Target, a T9SS type A sorting domain-containing protein from Carboxylicivirga: MVTLTGVSTLATNLSNEDLYKSLKVYPNPVINEMTIDITNDMAKQIRVFNSTGRIVKAFVQSNELNSIPMGDLPQGIYFLQIKLESSDTTLTRKIVKR

Starting binder: PSRLERLLERARRLARENPHFAEQIENVMDMIELKLRYMAAGGDEDSDEDEERVASIARTPLDEIEKAIAQS

A model of the two together, with the target as the first chain:
Amino acid sequence: MVTLTGVSTLATNLSNEDLYKSLKVYPNPVINEMTIDITNDMAKQIRVFNSTGRIVKAFVQSNELNSIPMGDLPQGIYFLQIKLESSDTTLTRKIVKR
Amino acid sequence: PSRLERLLERARRLARENPHFAEQIENVMDMIELKLRYMAAGGDEDSDEDEERVASIARTPLDEIEKAIAQS
């Protein structure tokens, strides 16, 4: 079967390592805008936290969000947290804002 | 130990025992360590609410990773 529709044979072999590699965020360090690139899934929730855990950016259920404006934020360390729609998995990335 | 210190120790143990998840756990450890350093420096954010906020943010991915390990 070359189609993957209803494929149960891959369910036991979908490792969390593959899910964690599905998210690419660039550039990092970022100056103005960071790109969110997710393979084979979509973001259900996107949150950017400053170093004290306060939310500075938040987006929900956006099929068209491919970038996050960062230019209005002070230089520093931020944390990106994304909840994936299909896998319901939470991915975290450290972001350096220049 | 504080709740963040306990979470950090948990994250360190998980990373040592599970190298395949180490990169993802390191991102969570960085978050916890940065908050602990800020609190140790006497920052205005050492309220119980702020500590719990960071702990909750860190706990979610650690719980998910631990569950994935148990299901492997």
């Amino acid at each position: 079967m070359v189609t993957l529709t209803g494929v149960s044979t891959l369910a036991t072999n979908l490792s969390n390592e593959d899910l964690y590699k599905s998210l690419k965020v660039y550039p990092n360090p970022v100056i103005n805008e960071m790109t969110i690139d997710i393979t084979n899934d979509m973001a259900k929730q996107i949150r950017v936290f400053n170093s004290t855990g306060r939310i500075v950016k938040a987006f929900v259920q956006s099929n068209e969000l491919n970038s996050i404006p960062m230019g209005d934020l002070p230089q520093g360390i931020y944390f990106l947290q994304i909840k994936l729609e299909s896998s319901d998995t939470t991915l975290t990335r450290k972001i350096v804002k220049r | 130990p504080s709740r963040l210190e306990r979470l950090l120790e948990r994250a360190r143990r998980l990373a040592r025992e599970n190298p395949h998840f180490a990169e993802q756990i390191e991102n969570v450890m960085d978050m916890i360590e940065l908050k602990l350093r800020y609190m140790a420096a006497g920052g205005d954010e050492d309220s119980d609410e702020d500590e719990e906020r960071v702990a909750s943010i860190a706990r979610t991915p650690l719980d998910e990773i631990e569950k994935a390990i148990a299901q492997s």

All structures and outcomes here are computed by a prediction model rather than measured, and real binding may differ.

## Mutant 1: I65→W

In the I65→W mutant, predicted recognition of the target is poorer. I65, on the binder's third helix, packs against target Y20, whereas tryptophan finds no lasting contact, perhaps because its ring is too bulky. Binder E23 and N27 pick up contacts with Y20, but these do not make up the difference. The starting design remains the incumbent.

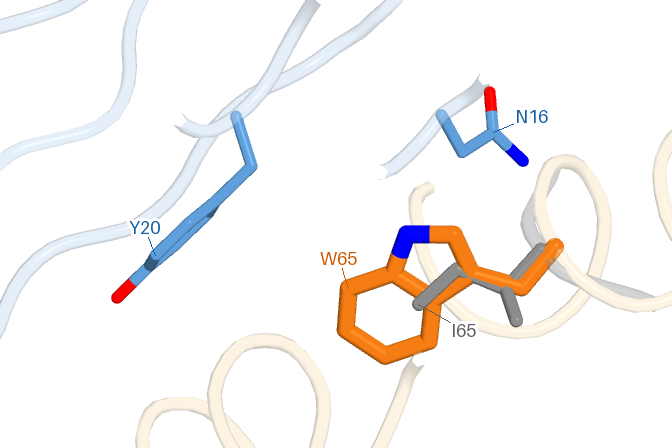
I65→W near target N16 and Y20, with the old side chain in gray, the new one in orange and target residues in blue. Dashes in these pictures mark polar contacts in a single prediction; the text goes by what most predictions agree on, which may be fewer bonds.

## Mutant 2: M31→E and P61→K

As a result of M31→E and P61→K, predicted affinity decreases sharply. The binder can no longer be placed reliably on the target. In the incumbent, M31 on the second helix lies against target F79, while P61 on the third only grazes target Q81, T90 and T92. A carboxylate against an aromatic ring is a plausible problem, but the mutations cannot be separated here. Neither is kept.

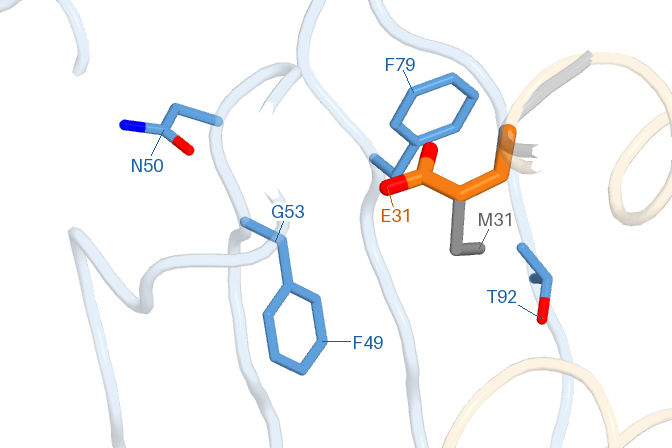
M31→E, overlaid on the earlier design's pose, with target F49, N50, G53, F79 and T92.

## Mutant 3: P61→E

Mutant P61→E gives a predicted affinity gain. Where proline hardly reached the target, glutamate packs against target L91 and T92 and hydrogen-bonds to the backbone and side chain of T92. A carboxylate suits the hydroxyl and backbone NH that a threonine in an exposed strand can offer, which probably explains the gain. Binder Q24, N27 and K35 also form new hydrogen bonds. This mutant becomes the incumbent.

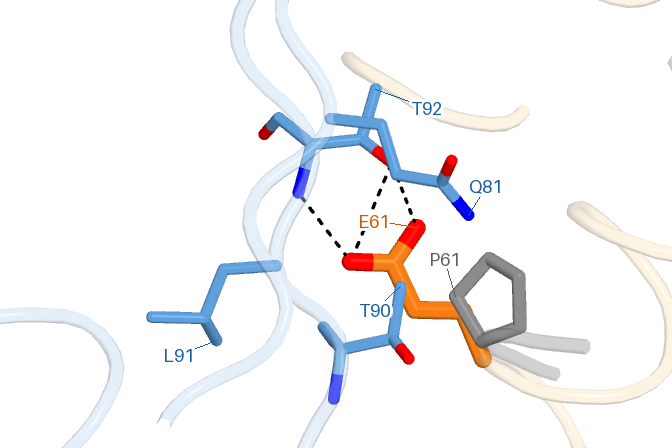
P61→E with target Q81, T90, L91 and T92.

## Mutant 4: R53→S and I57→V

With R53→S and I57→V on the third helix, predicted recognition is much poorer. Binder R53 hydrogen-bonds to the backbone of target G53 and leans on target I55, despite the nearby positive charge of target R47. The short serine keeps no stable contact. Valine still packs against target F49 and Q81, as isoleucine does. The contacts cast more suspicion on the serine, though neither mutation is tested alone. Both are dropped.

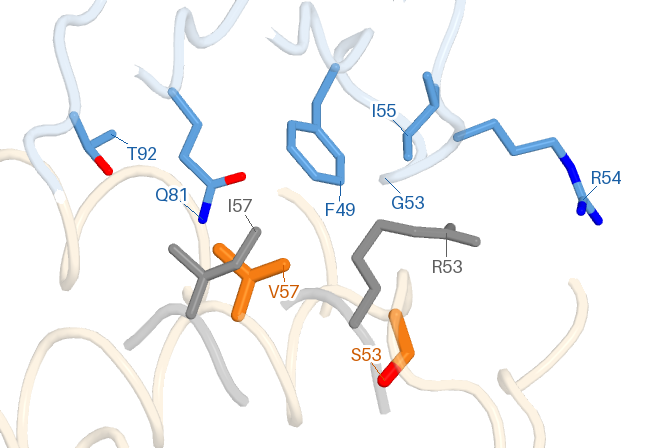
I57→V and R53→S with target F49, G53, R54, I55, Q81 and T92.

## Mutant 5: F21→Y

As a result of F21→Y, predicted affinity increases. This second-helix position is now at the edge of the interface: phenylalanine brushes target N16, and tyrosine brushes target E17. Elsewhere, binder N27 gains packing on target R93, while binder A68 loses it on N16. The added hydroxyl may suit these polar surroundings, but the contacts offer no clear explanation. Y21 joins E61 in the incumbent.

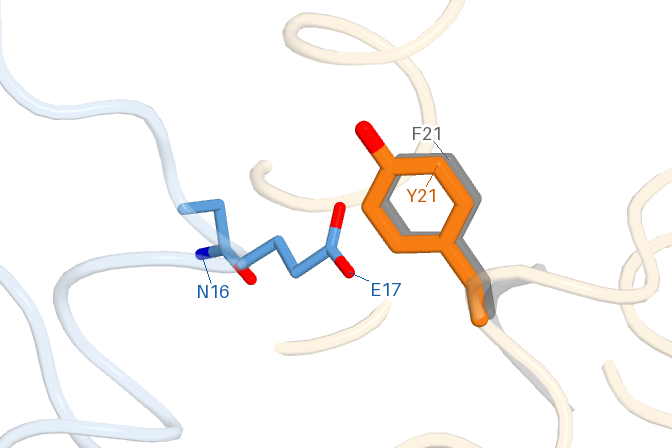
F21→Y with target N16 and E17.

## Mutant 6: R53→I

Mutant R53→I shows a large predicted affinity loss, and the model finds no reliable binding arrangement. Isoleucine removes the like-charge pairing with target R47, but its short, branched side chain cannot donate a hydrogen bond to the backbone of target G53. Arginine's reach and hydrogen bonding seem to outweigh the repulsion. The incumbent keeps R53.

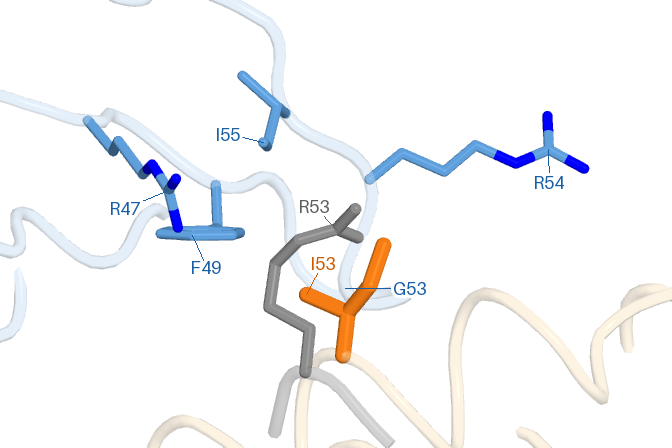
R53→I with target R47, F49, G53, R54 and I55.

## Mutant 7: I57→F

In the I57→F mutant, predicted recognition is far poorer. Phenylalanine retains isoleucine's packing on target F49 and Q81 and extends to T92. Meanwhile, binder N27 loses its contacts with target T92 and R93 and its hydrogen bond to the K94 backbone. The larger ring may crowd the second helix away from this strand, gaining local contact at the expense of the overall fit. I57 stays.

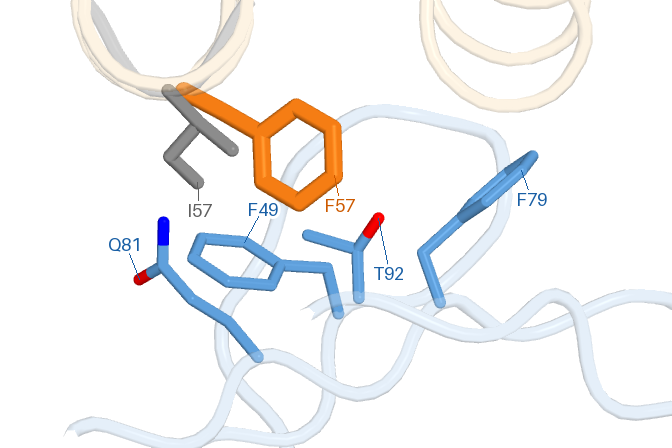
I57→F with target F49, F79, Q81 and T92.

## Mutant 8: E61→D and E64→Q

As a result of E61→D and E64→Q, predicted affinity increases. The shorter aspartate keeps a hydrogen bond to target T92 but gives up glutamate's bond to its backbone and the packing on L91. One helical turn along, binder E64 packs on target T89, whereas glutamine hydrogen-bonds to the T90 backbone. An amide can donate as well as accept hydrogen bonds, and it removes a negative charge near target D88. Either mutation could be responsible, and both enter the incumbent.

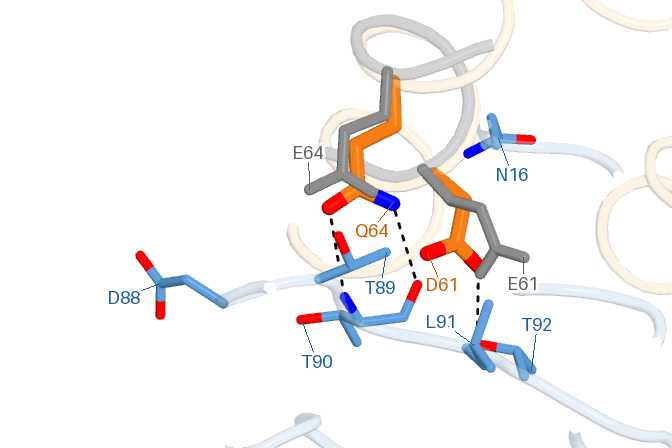
E61→D and E64→Q with target N16, D88, T89, T90, L91 and T92.

## Mutant 9: D30→W

Mutant D30→W brings a large predicted affinity loss, leaving the binder's placement uncertain. D30, on the second helix, forms a salt bridge with target K94 and also touches F79. Tryptophan removes the lysine's charge partner and adds considerable bulk, either of which could disrupt this site. The incumbent retains D30.

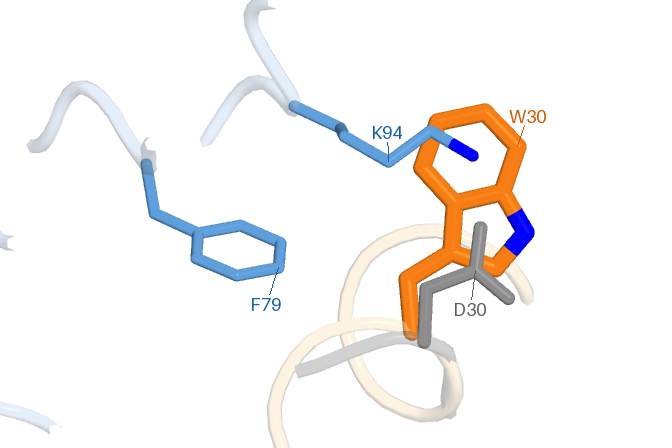
D30→W, overlaid on the earlier design's pose, with target F79 and K94.

## Mutant 10: M31→R

In the M31→R mutant, predicted recognition is much poorer, again with no dependable model of the complex. The incumbent's methionine rests on target F49 and F79, a hydrophobic patch that suits a flexible, nonpolar side chain. Burying a charge there is probably costly, which would also fit the earlier mutant carrying glutamate at this position. M31 stays.

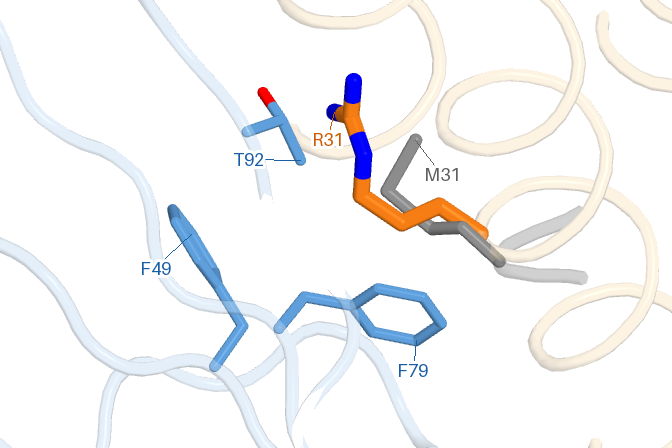
M31→R with target F49, F79 and T92.

## Mutant 11: R53→E

As a result of R53→E, predicted affinity falls steeply. Glutamate forms a salt bridge with target R47 and packs on F49, but gives up arginine's contacts with target G53 and I55. The second helix also loosens: binder N27 loses its bond to the target K94 backbone, D30 leaves target F79, and M31 leaves F49. As with serine and isoleucine, losing the hold on the G53 loop may be the main cost, and a complementary charge does not repay it. The incumbent is unchanged.

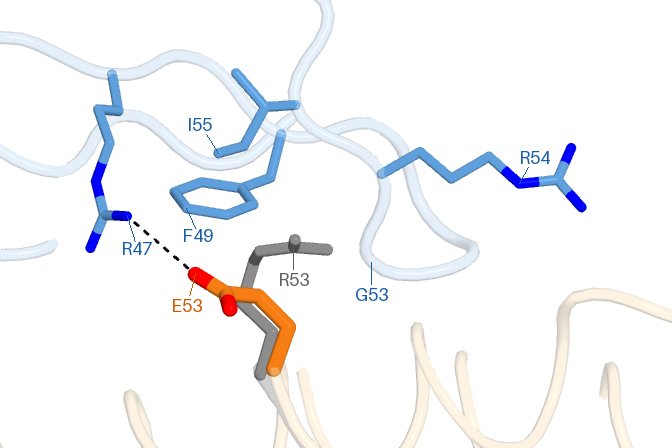
R53→E with target R47, F49, G53, R54 and I55.

## Mutant 12: Y21→R and M31→L

The double mutant Y21→R and M31→L shows a predicted affinity loss. Arginine, like tyrosine, only skims the target's helix around N16. Leucine keeps methionine's contact with target F79 but misses F49, suggesting that reach matters alongside hydrophobicity. Binder H20 also lets go of target E17, and binder N27 loses its bond to the K94 backbone. The loss cannot be assigned to one mutation, and neither is carried forward.

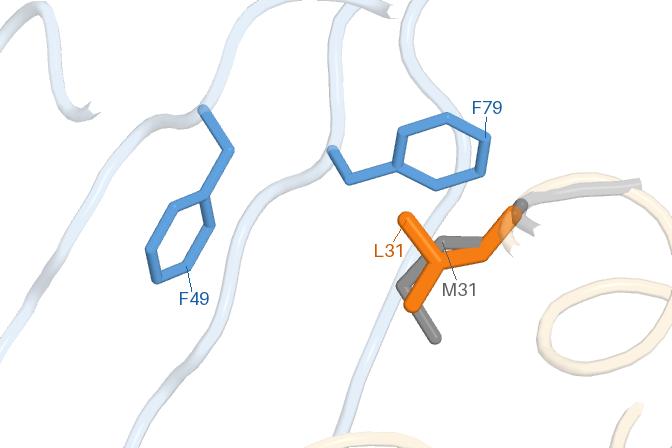
M31→L with target F49 and F79.

## Mutant 13: L34→Y

In the L34→Y mutant, predicted recognition is better. L34, on the second helix, packs against target S51, I77 and F79, and tyrosine keeps S51 and I77 while releasing F79. Binder N27 regains packing on target R93, and binder D61 adds a hydrogen bond to target T90. A ring with a polar tip may suit this partly hydrophobic, partly polar spot, although the new contacts all arise elsewhere. Y34 enters the incumbent.

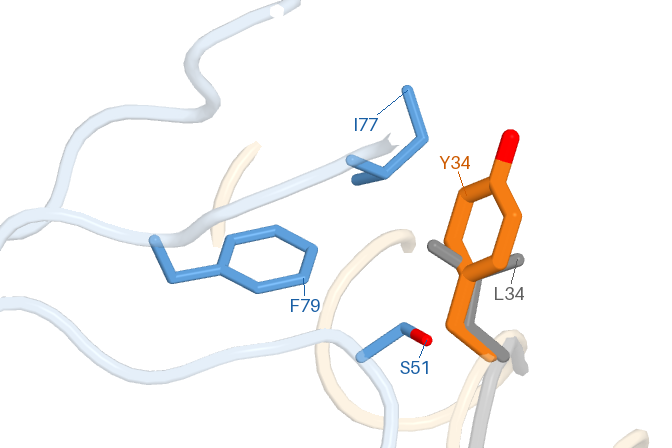
L34→Y with target S51, I77 and F79.

## Mutant 14: V54→A

As a result of V54→A, predicted affinity decreases sharply. Binder V54, on the third helix, only just reaches target G53, and alanine makes no persistent contact. So small a change at the interface does not explain the outcome. Valine may support the binder's own helix packing or help position the neighbouring R53. The incumbent keeps V54.

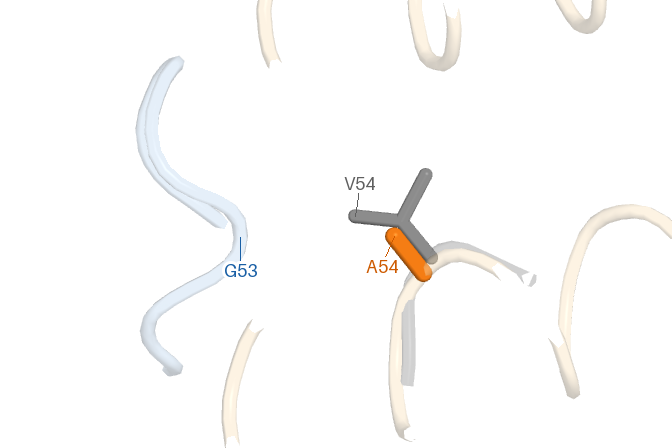
V54→A with target G53.

## Mutant 15: Y34→R

Mutant Y34→R gives a large predicted affinity loss. Arginine packs against target S51 and I77, as tyrosine does, and also reaches F79, but it puts a positive charge close to target K94. Binder N27 loses its contacts with target T92, R93 and K94. Repulsion is a likely cause, consistent with the better predictions for uncharged leucine and tyrosine. Y34 stays.

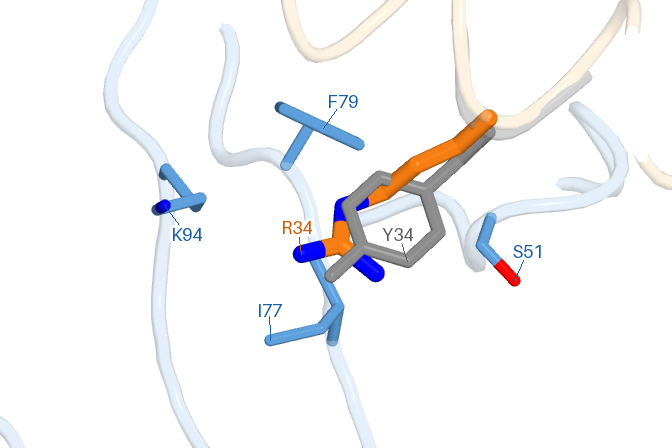
Y34→R with target S51, I77, F79 and K94.

## Mutant 16: N27→H and D50→N

With N27→H and D50→N, predicted recognition is essentially intact. Histidine preserves asparagine's packing on target T92 and R93 and its bond to the K94 backbone, though not the bond to target Y20. On the third helix, N50 lies against target G53 and R54 just as D50 does. These polar replacements seem to do much the same work as the originals. With no clear gain, the incumbent stands.

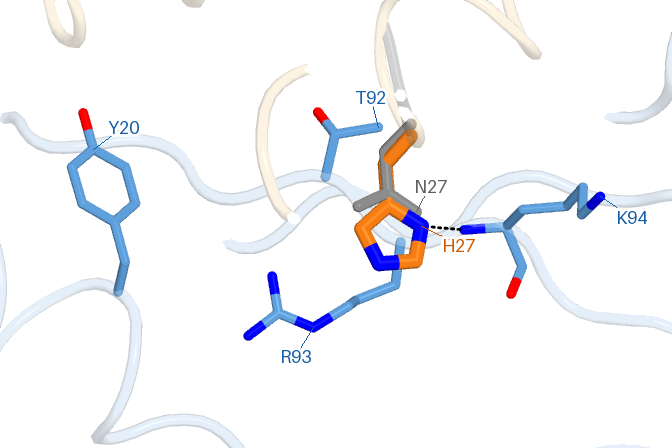
N27→H with target Y20, T92, R93 and K94.

## Mutant 17: E23→D

After E23→D, predicted affinity holds about level. Both acids, on the second helix, make only glancing contact with target Y20, so shortening the side chain probably has little to disturb. The incumbent keeps E23.

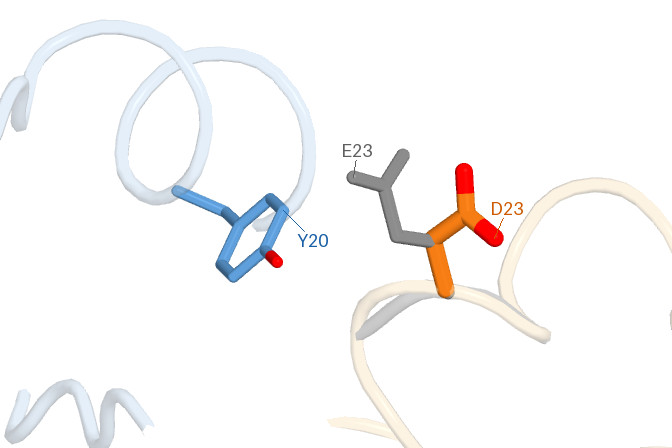
E23→D with target Y20.

## The final design

The best design overall is mutant 13, which carries F21→Y, L34→Y, P61→D and E64→Q. It is predicted to bind far better than the starting design, and its interface is modelled with confidence.

Final binder: PSRLERLLERARRLARENPHYAEQIENVMDMIEYKLRYMAAGGDEDSDEDEERVASIARTDLDQIEKAIAQS

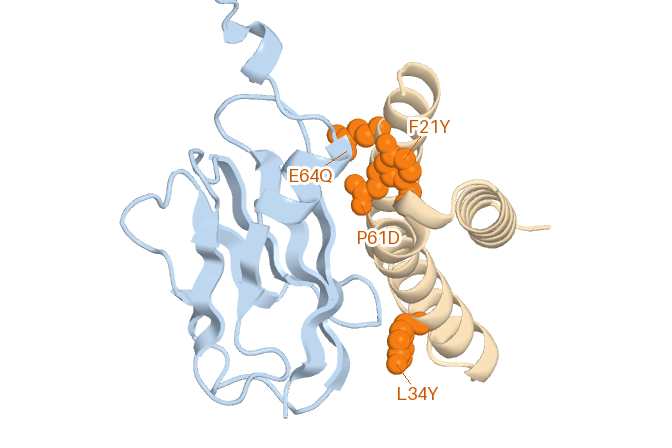
The final complex, with the target in pale blue, the binder in pale orange and side chains that differ from the start as orange spheres.

## What the predictions favor

The binder's second and third helices carry the interface. At its centre, the predictions favor nonpolar side chains of moderate size: M31 over target F49 and F79, and I57 against target F49 and Q81. Beside them, position 34 does best with tyrosine on target S51 and I77.

Along the target's last strand and the loop before it, polar groups are favored. Binder D30 pairs with target K94, and binder N27 bonds to the K94 backbone, a contact that several poorer mutants lose and that histidine can also make. An acid at binder position 61 engages target T92, and the best design combines D61 with Q64, which bonds to the T90 backbone.

At the target's G53 loop, the predictions favor keeping binder R53, despite target R47 nearby, along with binder V54. Near the target's helix, they prefer tyrosine to phenylalanine at binder position 21, while position 23 accepts either acid.

The changes to avoid are charge at binder position 31, positive charge at 34, bulky aromatics at 30, 57 or 65, and replacements for R53 that give up its hydrogen bond to the target's backbone.